How does a binder grip a surface where flexible, greasy methionines lie among tyrosines, glutamines and positively charged arginines? It has to cover the nonpolar groups while leaving the polar ones with partners or water. That was the problem posed by a putative host cell surface-exposed lipoprotein from the Terrabacteria group, which contains an Ltp-like helix-turn-helix domain.

Target sequence: MLKEAQAELEKKQKEQEASVPVEYKNALKQADSYANRMHMSKQGVYDQLTSEYGGKFTADAAQYAIDNVKSDWNNNALEQAKRYQSMMSMSTSRIYDQLTSQYGGKFTPEEAQYAIDNLGN

Starting nanobody, 123 residues: QVQLQESGGGLVQAGGSLRLSCTTSGLTFRYYILSWFRQAPGEEREFVGAILGSDGSTDYADSVKGRFTISRDNAKNTFYLQMNSLKTEDTAVYYCAANSQGYSRDDSDYPYWGQGTQVTVSS

Co-folded model of the target and the binder:
């Protein structure tokens, strides 16, 4: 009974993994690193995954990755803001600009404001 | 296309100085974190320091703080590493790198790299 249930569970897990293209799985793995280790914005992760100088993943693989990655985008903005403030001594106004710039962090205004509000004045 | 190119490496005696340059093209310099890394033979690549293109804010590894200075010239799209009081332990290939998506000291977070320049500090 227990051995048969464990074998059936393992079979289903293997079938599910086999149904996802390898490029999609690899894109999701990279998205997890960009989002959760580097604390990038959602748009930044997508752009890094598809970039000629980054992942070179297809748009479909990158879209799958950002749809399935688990990350707290508000917290990512806050972690980046803390690094700018403590390591580079940036003002909060400069941090907001760096976080929201389309040439920089690409966070939403709401995410950047969350970060500023939680840095502690 | 984004390109970074280091120059200024060479042989120097301990206690001496060198200045490295990194010339960039194809990037919006103002929003980039512009960093130096180094790698000695058989070692992992390590962070040396960084400068933010917009306001010149800097960060340095503890091992080089007070001896190395990073500066930039926005008009030339170039940033520099001034290395003073060099030690034999500073011998490495030095790389410049750039990233705009978030500050990090981790080399795996940088998408744009130069090809490296050798610095050799003799005793």
């Amino acid at each position: 009974m227990l051995k048969e249930a464990q074998a059936e569970l393992e079979k289903k897990q293997k079938e599910q993994e086999a149904s996802v293209p390898v490029e999609y799985k690899n894109a999701l793995k990279q998205a997890d690193s960009y989002a959760n280790r580097m604390h990038m914005s959602k748009q930044g992760v997508y752009d890094q995954l598809t970039s000629e100088y980054g992942g070179k993943f297809t748009a479909d693989a990158a879209q799958y990755a950002i749809d399935n990655v688990k990350s707290d985008w508000n917290n990512n903005a806050l972690e980046q803001a803390k690094r700018y403030q403590s390591m580079m001594s940036m003002s909060t106004s400069r941090i907001y600009d760096q976080l929201t710039s389309q040439y920089g962090g690409k966070f939403t205004p709401e995410e950047a404001q969350y970060a500023i509000d939680n840095l502690g004045n | 296309q984004v390109q970074l190119q280091e120059s200024g490496g060479g042989l120097v005696q301990a206690g001496g100085s060198l200045r490295l340059s990194c010339t960039t093209s194809g990037l919006t310099f103002r929003y980039y974190i512009l960093s130096w890394f180094r790698q000695a033979p058989g070692e992992e690549r390590e962070f040396v320091g960084a400068i933010l293109g917009s306001d010149g804010s800097t960060d340095y590894a503890d091992s080089v703080k007070g001896r190395f200075t990073i500066s930039r010239d926005n008009a030339k799209n170039t940033f520099y590493l001034q290395m003073n009081s060099l030690k034999t332990e500073d011998t490495a290939v030095y790389y410049c790198a750039a990233n705009s998506q978030g500050y990090s000291r981790d080399d795996s977070d940088y998408p744009y790299w130069g090809q490296g320049t050798q610095v050799t500090v003799s005793s």

All structures and effects on binding described here were predicted by a model, and none was measured in a laboratory.

At the start, the binder's CDR1 loop lay against target Tyr103, CDR2 covered target Met87, Met88 and Met90, and CDR3 reached target Arg37, Tyr53 and Tyr84, among others. Each mutant was made from the parent, meaning the best design up to that point, and every edit was to the binder.

The first mutant combined Gly102 to Phe with Pro111 to Asp in CDR3. The glycine had grazed target Met38, Gln80 and Tyr84, and the proline had rested on target Tyr53. Predicted binding was far weaker, and the model could not place the binder reliably. The ring may have been too bulky, or the new charge poorly accommodated.

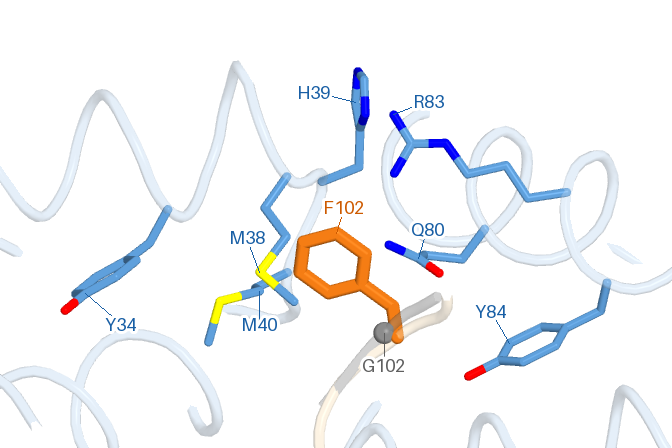
Gly102 to Phe is laid onto the parent's pose near target Met38, Gln80 and Tyr84, with the old side chain gray, the new one orange and target residues blue. Each close-up shows one of several predicted models, with close polar atoms joined by dashes; the text follows the consensus of the predictions, so the two can differ.

The second mutant paired Gly102 to Thr with Ser108 to Glu, replacing the same glycine and a CDR3 serine that had hydrogen-bonded to target Arg37. The modelled interface improved, and this became the parent. Thr102 settled against target Met38 and Gln80, whereas Glu108 found no lasting partner. Threonine's methyl and hydroxyl plausibly suited this partly polar spot, although neither edit was tested alone.

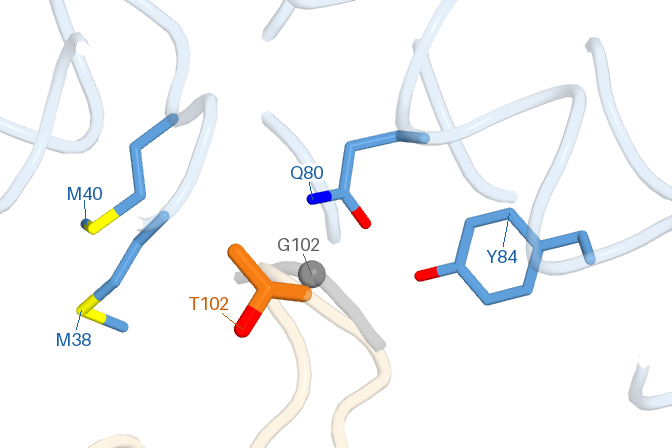
Gly102 to Thr is shown with target Met38, Met40, Gln80 and Tyr84.

Next came Tyr31 to Ser in CDR1 and Ser100 to Thr in CDR3. Both old residues had made backbone hydrogen bonds to target Gln98. The tyrosine had also leaned on target Ser101 and Tyr103, and the serine had bonded to the latter's backbone. By the model, this mutant was more likely to bind, and both edits were kept. Ser31 still met target Tyr103, Thr100 only brushed the surface, and binder Gln1 and Asp59 gained contacts with target Tyr53 and Met87, respectively. With several hydrogen bonds lost, the contacts did not readily explain the gain.

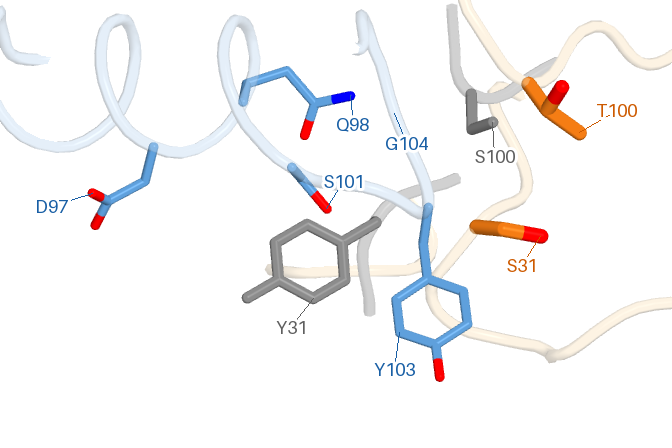
Tyr31 to Ser and Ser100 to Thr appear beside target Gln98, Ser101, Tyr103 and Gly104.

Gly26 to Asn in CDR1 was combined with Thr58 to Gln in CDR2. The glycine had skimmed target Tyr53, and the threonine target Met87 and Met88. The modelled interface deteriorated sharply. Asn26 lay against target Tyr53, Gln58 remained peripheral, and binder Thr28 left target Tyr103. These shifts seemed small for such a loss; perhaps the loop needed glycine's backbone freedom.

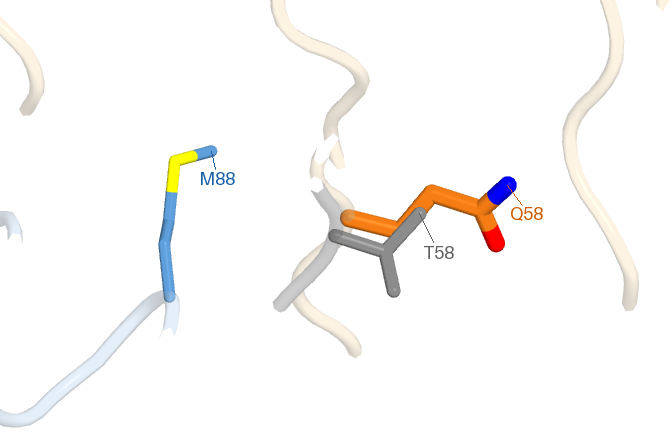
Thr58 to Gln is shown near target Met88.

Thr100 to Ile changed a CDR3 residue at the fringe of target Tyr103 and Gly104. Predicted binding became much weaker. Isoleucine added only a glancing contact with target Gln48, while binder Gln1 lost target Tyr53 and binder Arg105 reached target Met87. Since serine and threonine had both served here, small size or a hydroxyl probably mattered.

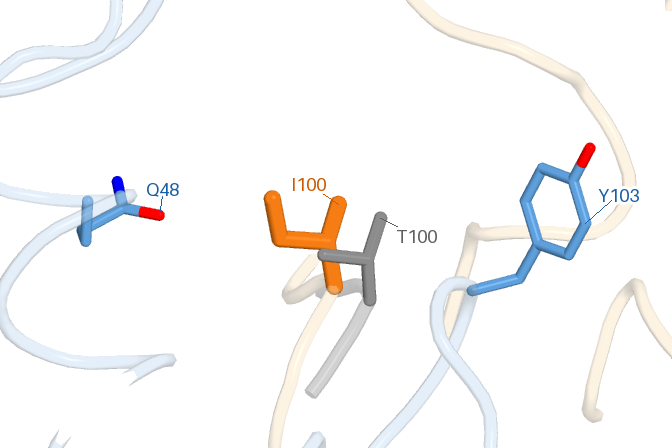
Thr100 to Ile appears with target Gln48 and Tyr103.

In the binder's CDR3, Tyr103 to Asp replaced a ring that had lain across target Tyr84, Met87 and Met88, in a residue whose backbone had bonded to target Gln80 and Arg83. The model rated this mutant far less likely to bind and found no dependable arrangement. A short carboxylate was presumably a poor substitute, covering little of the nonpolar patch and being costly to strip of water.

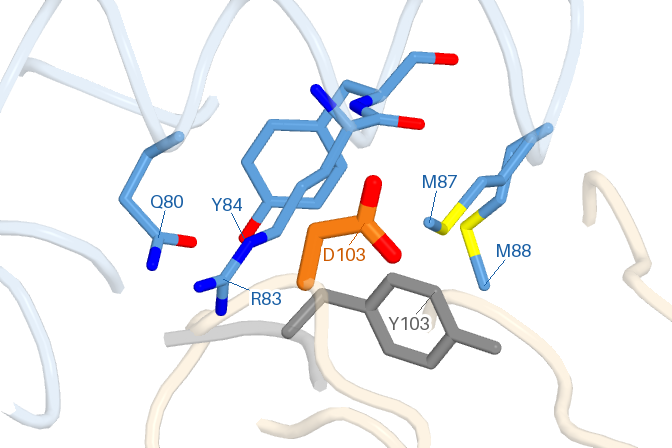
Binder Tyr103 to Asp is laid onto the parent's pose beside target Tyr84, Met87 and Met88.

Another mutant carried Ser57 to Leu in CDR2 and Thr102 to Tyr in CDR3. In the parent, the serine touched target Met88 and the threonine target Met40 and Gln80. Predicted binding fell steeply, leaving the binder's placement uncertain. Both mutants with an aromatic ring at position 102 had now fared badly, which suggested limited room, though each carried a second edit.

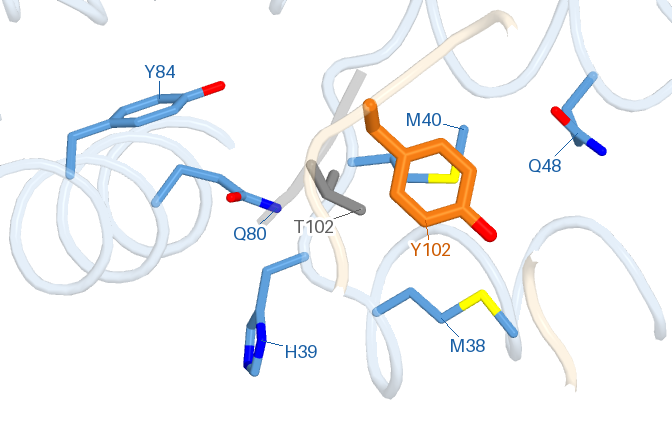
Thr102 to Tyr is shown among target Met38, Met40, Gln80 and Tyr84.

Asp59 to Ile altered a CDR2 residue that had rested against target Met87 and Met88. The modelled interface deteriorated so severely that no trustworthy complex emerged. Neighbouring methionines evidently did not guarantee a welcome for a hydrophobic side chain. Aspartate may have supported the local structure while keeping its charge in water.

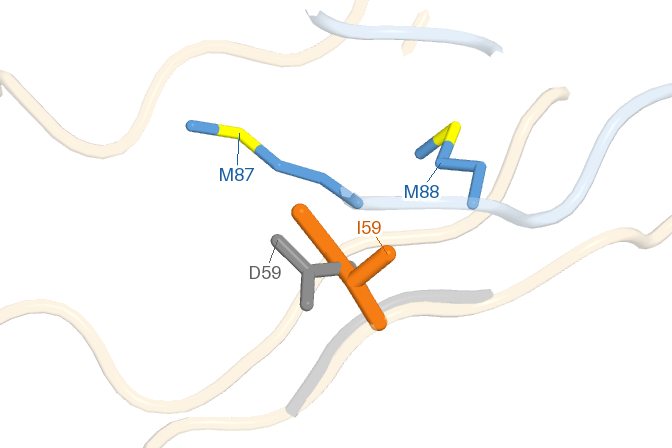
Asp59 to Ile is laid onto the parent's pose next to target Met87 and Met88.

Asp109 to Tyr and Tyr112 to Phe were made together in CDR3. The aspartate had formed a salt bridge with target Arg37 and touched target Met38, while the tyrosine had lain on target Tyr53. Predicted binding was weaker. Both new rings kept the packing, Tyr109 bonded to the backbone of target Arg37, and binder Glu108 took over the salt bridge. That exchange may have cushioned the loss, but binder Thr102 lost target Met40 and binder Tyr103 its bond to target Gln80.

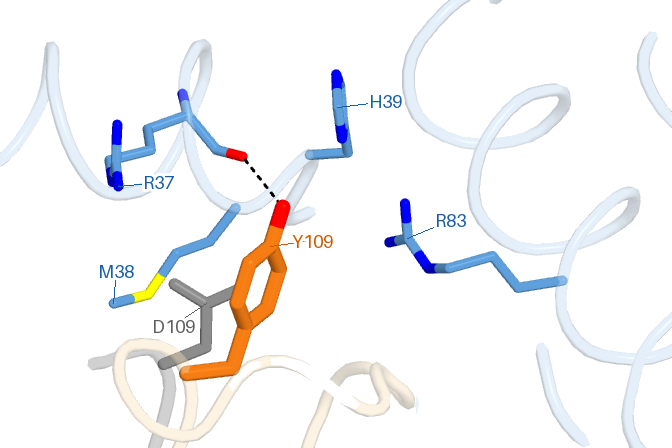
Asp109 to Tyr appears with target Arg37, Met38, His39 and Arg83.

Pro111 to Leu changed a CDR3 residue that by now only grazed target Gln48. The modelled interface improved, and the mutant became the parent. Leucine fitted against target Met38 and Gln48, probably because its longer nonpolar side chain reached surface that proline left uncovered. Elsewhere, binder Arg105 met target Met87 and the backbone of binder Glu108 bonded to target Arg37, while binder Gln1 and Ser57 lost contacts.

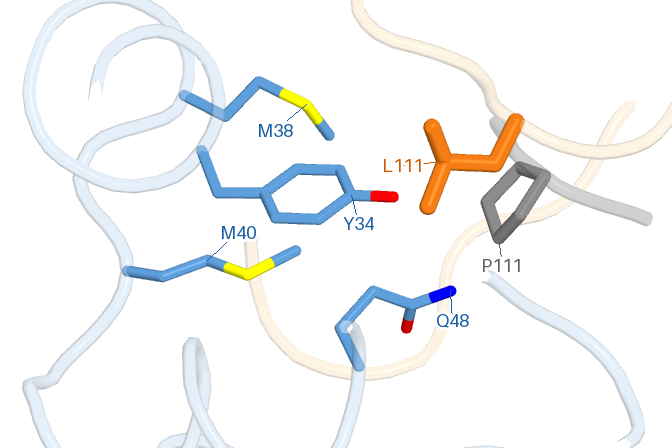
Pro111 to Leu is shown with target Tyr34, Met38, Met40 and Gln48.

Gln101 to Gly removed a CDR3 side chain that had lain along target Met40 and Gly44 and hydrogen-bonded to the latter's backbone. This mutant was much less likely to bind, by the model. Glycine made only faint contacts, and a new bond from binder Ser54 to target Gln98 did not compensate. The likely costs were lost packing, a lost hydrogen bond and a floppier loop.

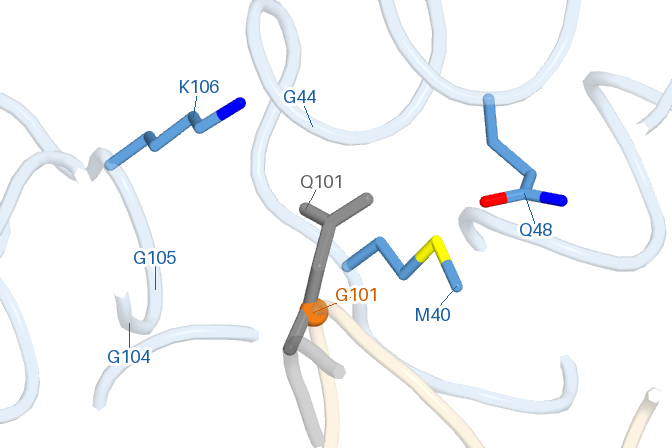
Gln101 to Gly appears beside target Met40, Gly44 and Gln48.

Thr58 to Ala shortened the CDR2 residue at the edge of target Met87 and Met88. Predicted binding weakened. Alanine was equally peripheral, and binder Leu52 gained contact with target Tyr84, so the contacts offered no clear reason. Threonine's preference for extended backbone might account for both this result and the earlier one with glutamine.

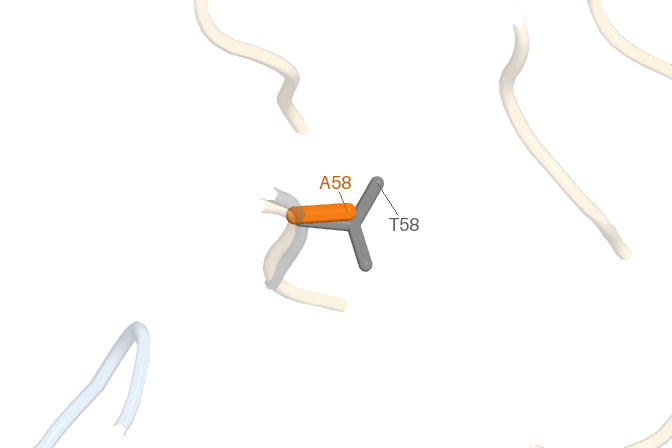
Thr58 to Ala is shown with no target residue close enough to draw.

Asn99 to Ser accompanied Thr102 to Ala in CDR3. The asparagine had brushed target Met38, while the threonine had bonded to that residue's backbone and pressed against target Met40 and Gln80. The modelled interface deteriorated greatly. Ser99 stayed marginal, Ala102 packed only against target Met38, and binder residues 26 to 28 lost contacts with target Tyr53 and Tyr103. Losing threonine's hydroxyl and bulk was a plausible cause, though the serine could have contributed.

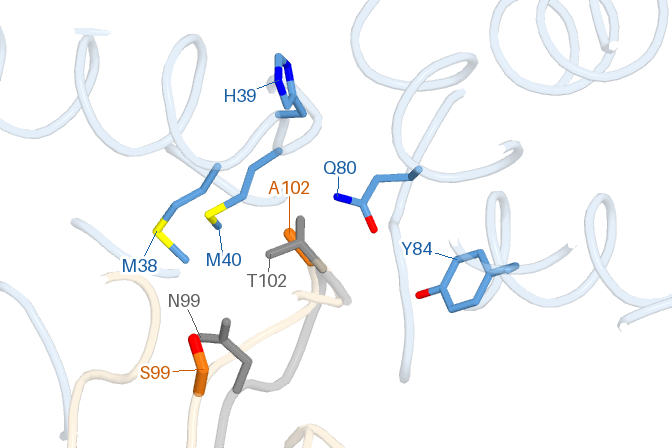
Thr102 to Ala and Asn99 to Ser appear with target Met38, Met40 and Gln80.

Arg30 to Gln in CDR1 was paired with Tyr112 to Asn in CDR3. The arginine had leaned on target Tyr103; the tyrosine had packed against target Tyr53 and bonded to its backbone and to target Gln48. The model judged binding less likely. Gln30 held no stable contact and Asn112 scarcely reached target Tyr53, although binder Gln1 returned there. The shorter side chains probably left both target rings less well covered.

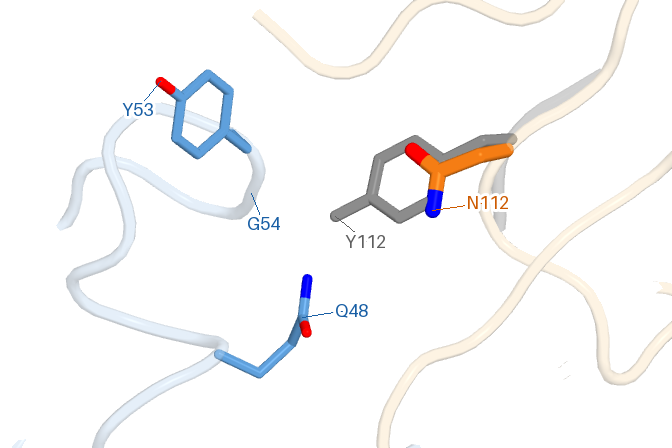
Tyr112 to Asn is shown near target Gln48, Tyr53 and Gly54.

Leu27 to Ile in CDR1 came with Asp59 to Thr in CDR2. The leucine had contacted target Tyr53, and the aspartate target Met87 and Met88. Predicted binding was far weaker, with no settled docking geometry. Threonine, like the isoleucine tried at position 59, is uncharged and branches near the backbone, so either feature may have hurt, as might the edit at position 27.

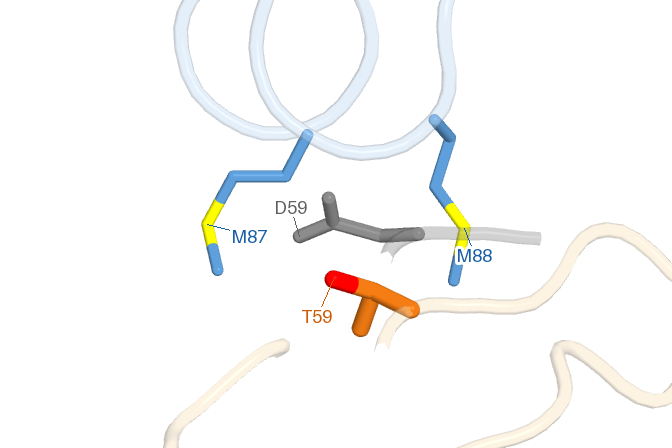
Asp59 to Thr appears beside target Met87 and Met88.

Ala50 to Ile enlarged a CDR2 residue that had only just reached target Met88. By the model, binding became far less likely, and the complex could not be positioned with confidence. The extra bulk may have crowded neighbouring binder residues facing the methionine patch.

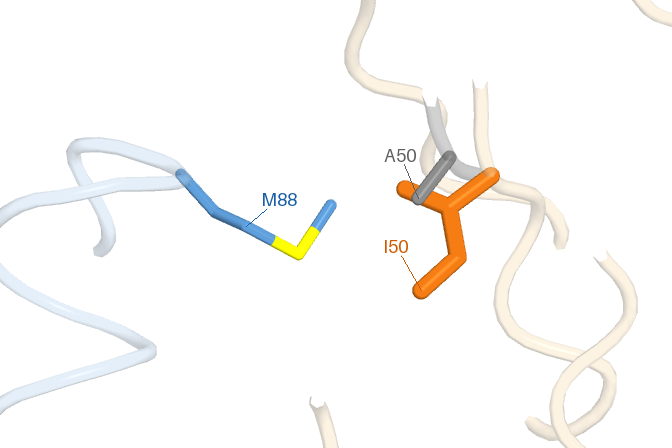
Ala50 to Ile is shown with target Met88.

Thr100 to His and Arg105 to Glu were combined in CDR3. The threonine had lightly touched target Gln48, Tyr103 and Gly104, and the arginine had rested on target Met87. Predicted binding dropped drastically, and no reliable interface formed. Histidine may have been too large, as suspected for isoleucine, or the charge reversal may have disturbed an already acidic loop.

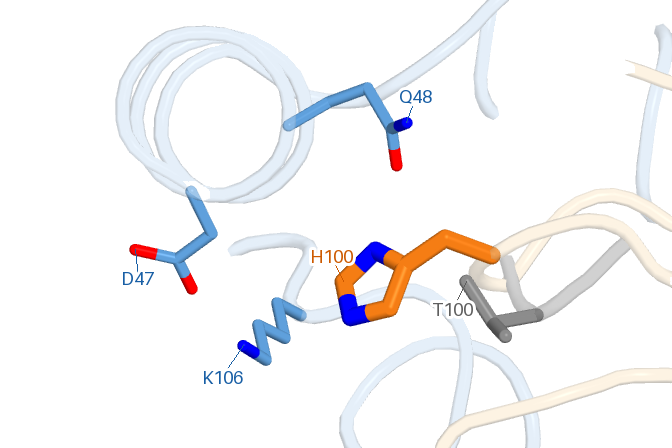
Thr100 to His appears near target Asp47, Gln48 and Lys106.

The best design overall therefore carried Tyr31 to Ser, Ser100 to Thr, Gly102 to Thr, Ser108 to Glu and Pro111 to Leu. Its predicted binding was far stronger than that of the starting nanobody, and its interface was modelled with confidence.

Final sequence: QVQLQESGGGLVQAGGSLRLSCTTSGLTFRSYILSWFRQAPGEEREFVGAILGSDGSTDYADSVKGRFTISRDNAKNTFYLQMNSLKTEDTAVYYCAANTQTYSRDDEDYLYWGQGTQVTVSS

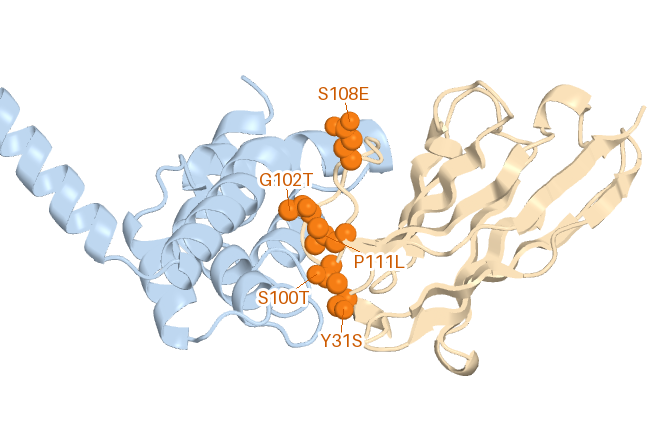
The whole final complex shows the target in pale blue and the binder in pale orange, with side chains that differ from the start as orange spheres.

The predictions favored an interface carried mainly by CDR3. Single edits supported an aromatic Tyr103 in the binder over target Tyr84, Met87 and Met88, a long polar Gln101 reaching the backbone of target Gly44, and a nonpolar Leu111 against target Met38 and Gln48. Paired edits pointed less directly to a compact, hydrogen-bonding Thr102 by target Met38 and Gln80, an acidic Asp109 opposite target Arg37, and Tyr112 offering a ring and hydrogen bonds to target Tyr53 and Gln48.

Around that core, the favored design laid CDR1 against target Tyr53 and Tyr103 and CDR2 over the methionines, with binder Asp55 paired to target Arg94. The predictions favored keeping binder Thr58 and Asp59, and small side chains at binder positions 50 and 100. They argued against rings at binder position 102, an acid in place of binder Tyr103, trimming side chains that both packed and hydrogen-bonded, and adding hydrophobic bulk merely because a methionine lay nearby.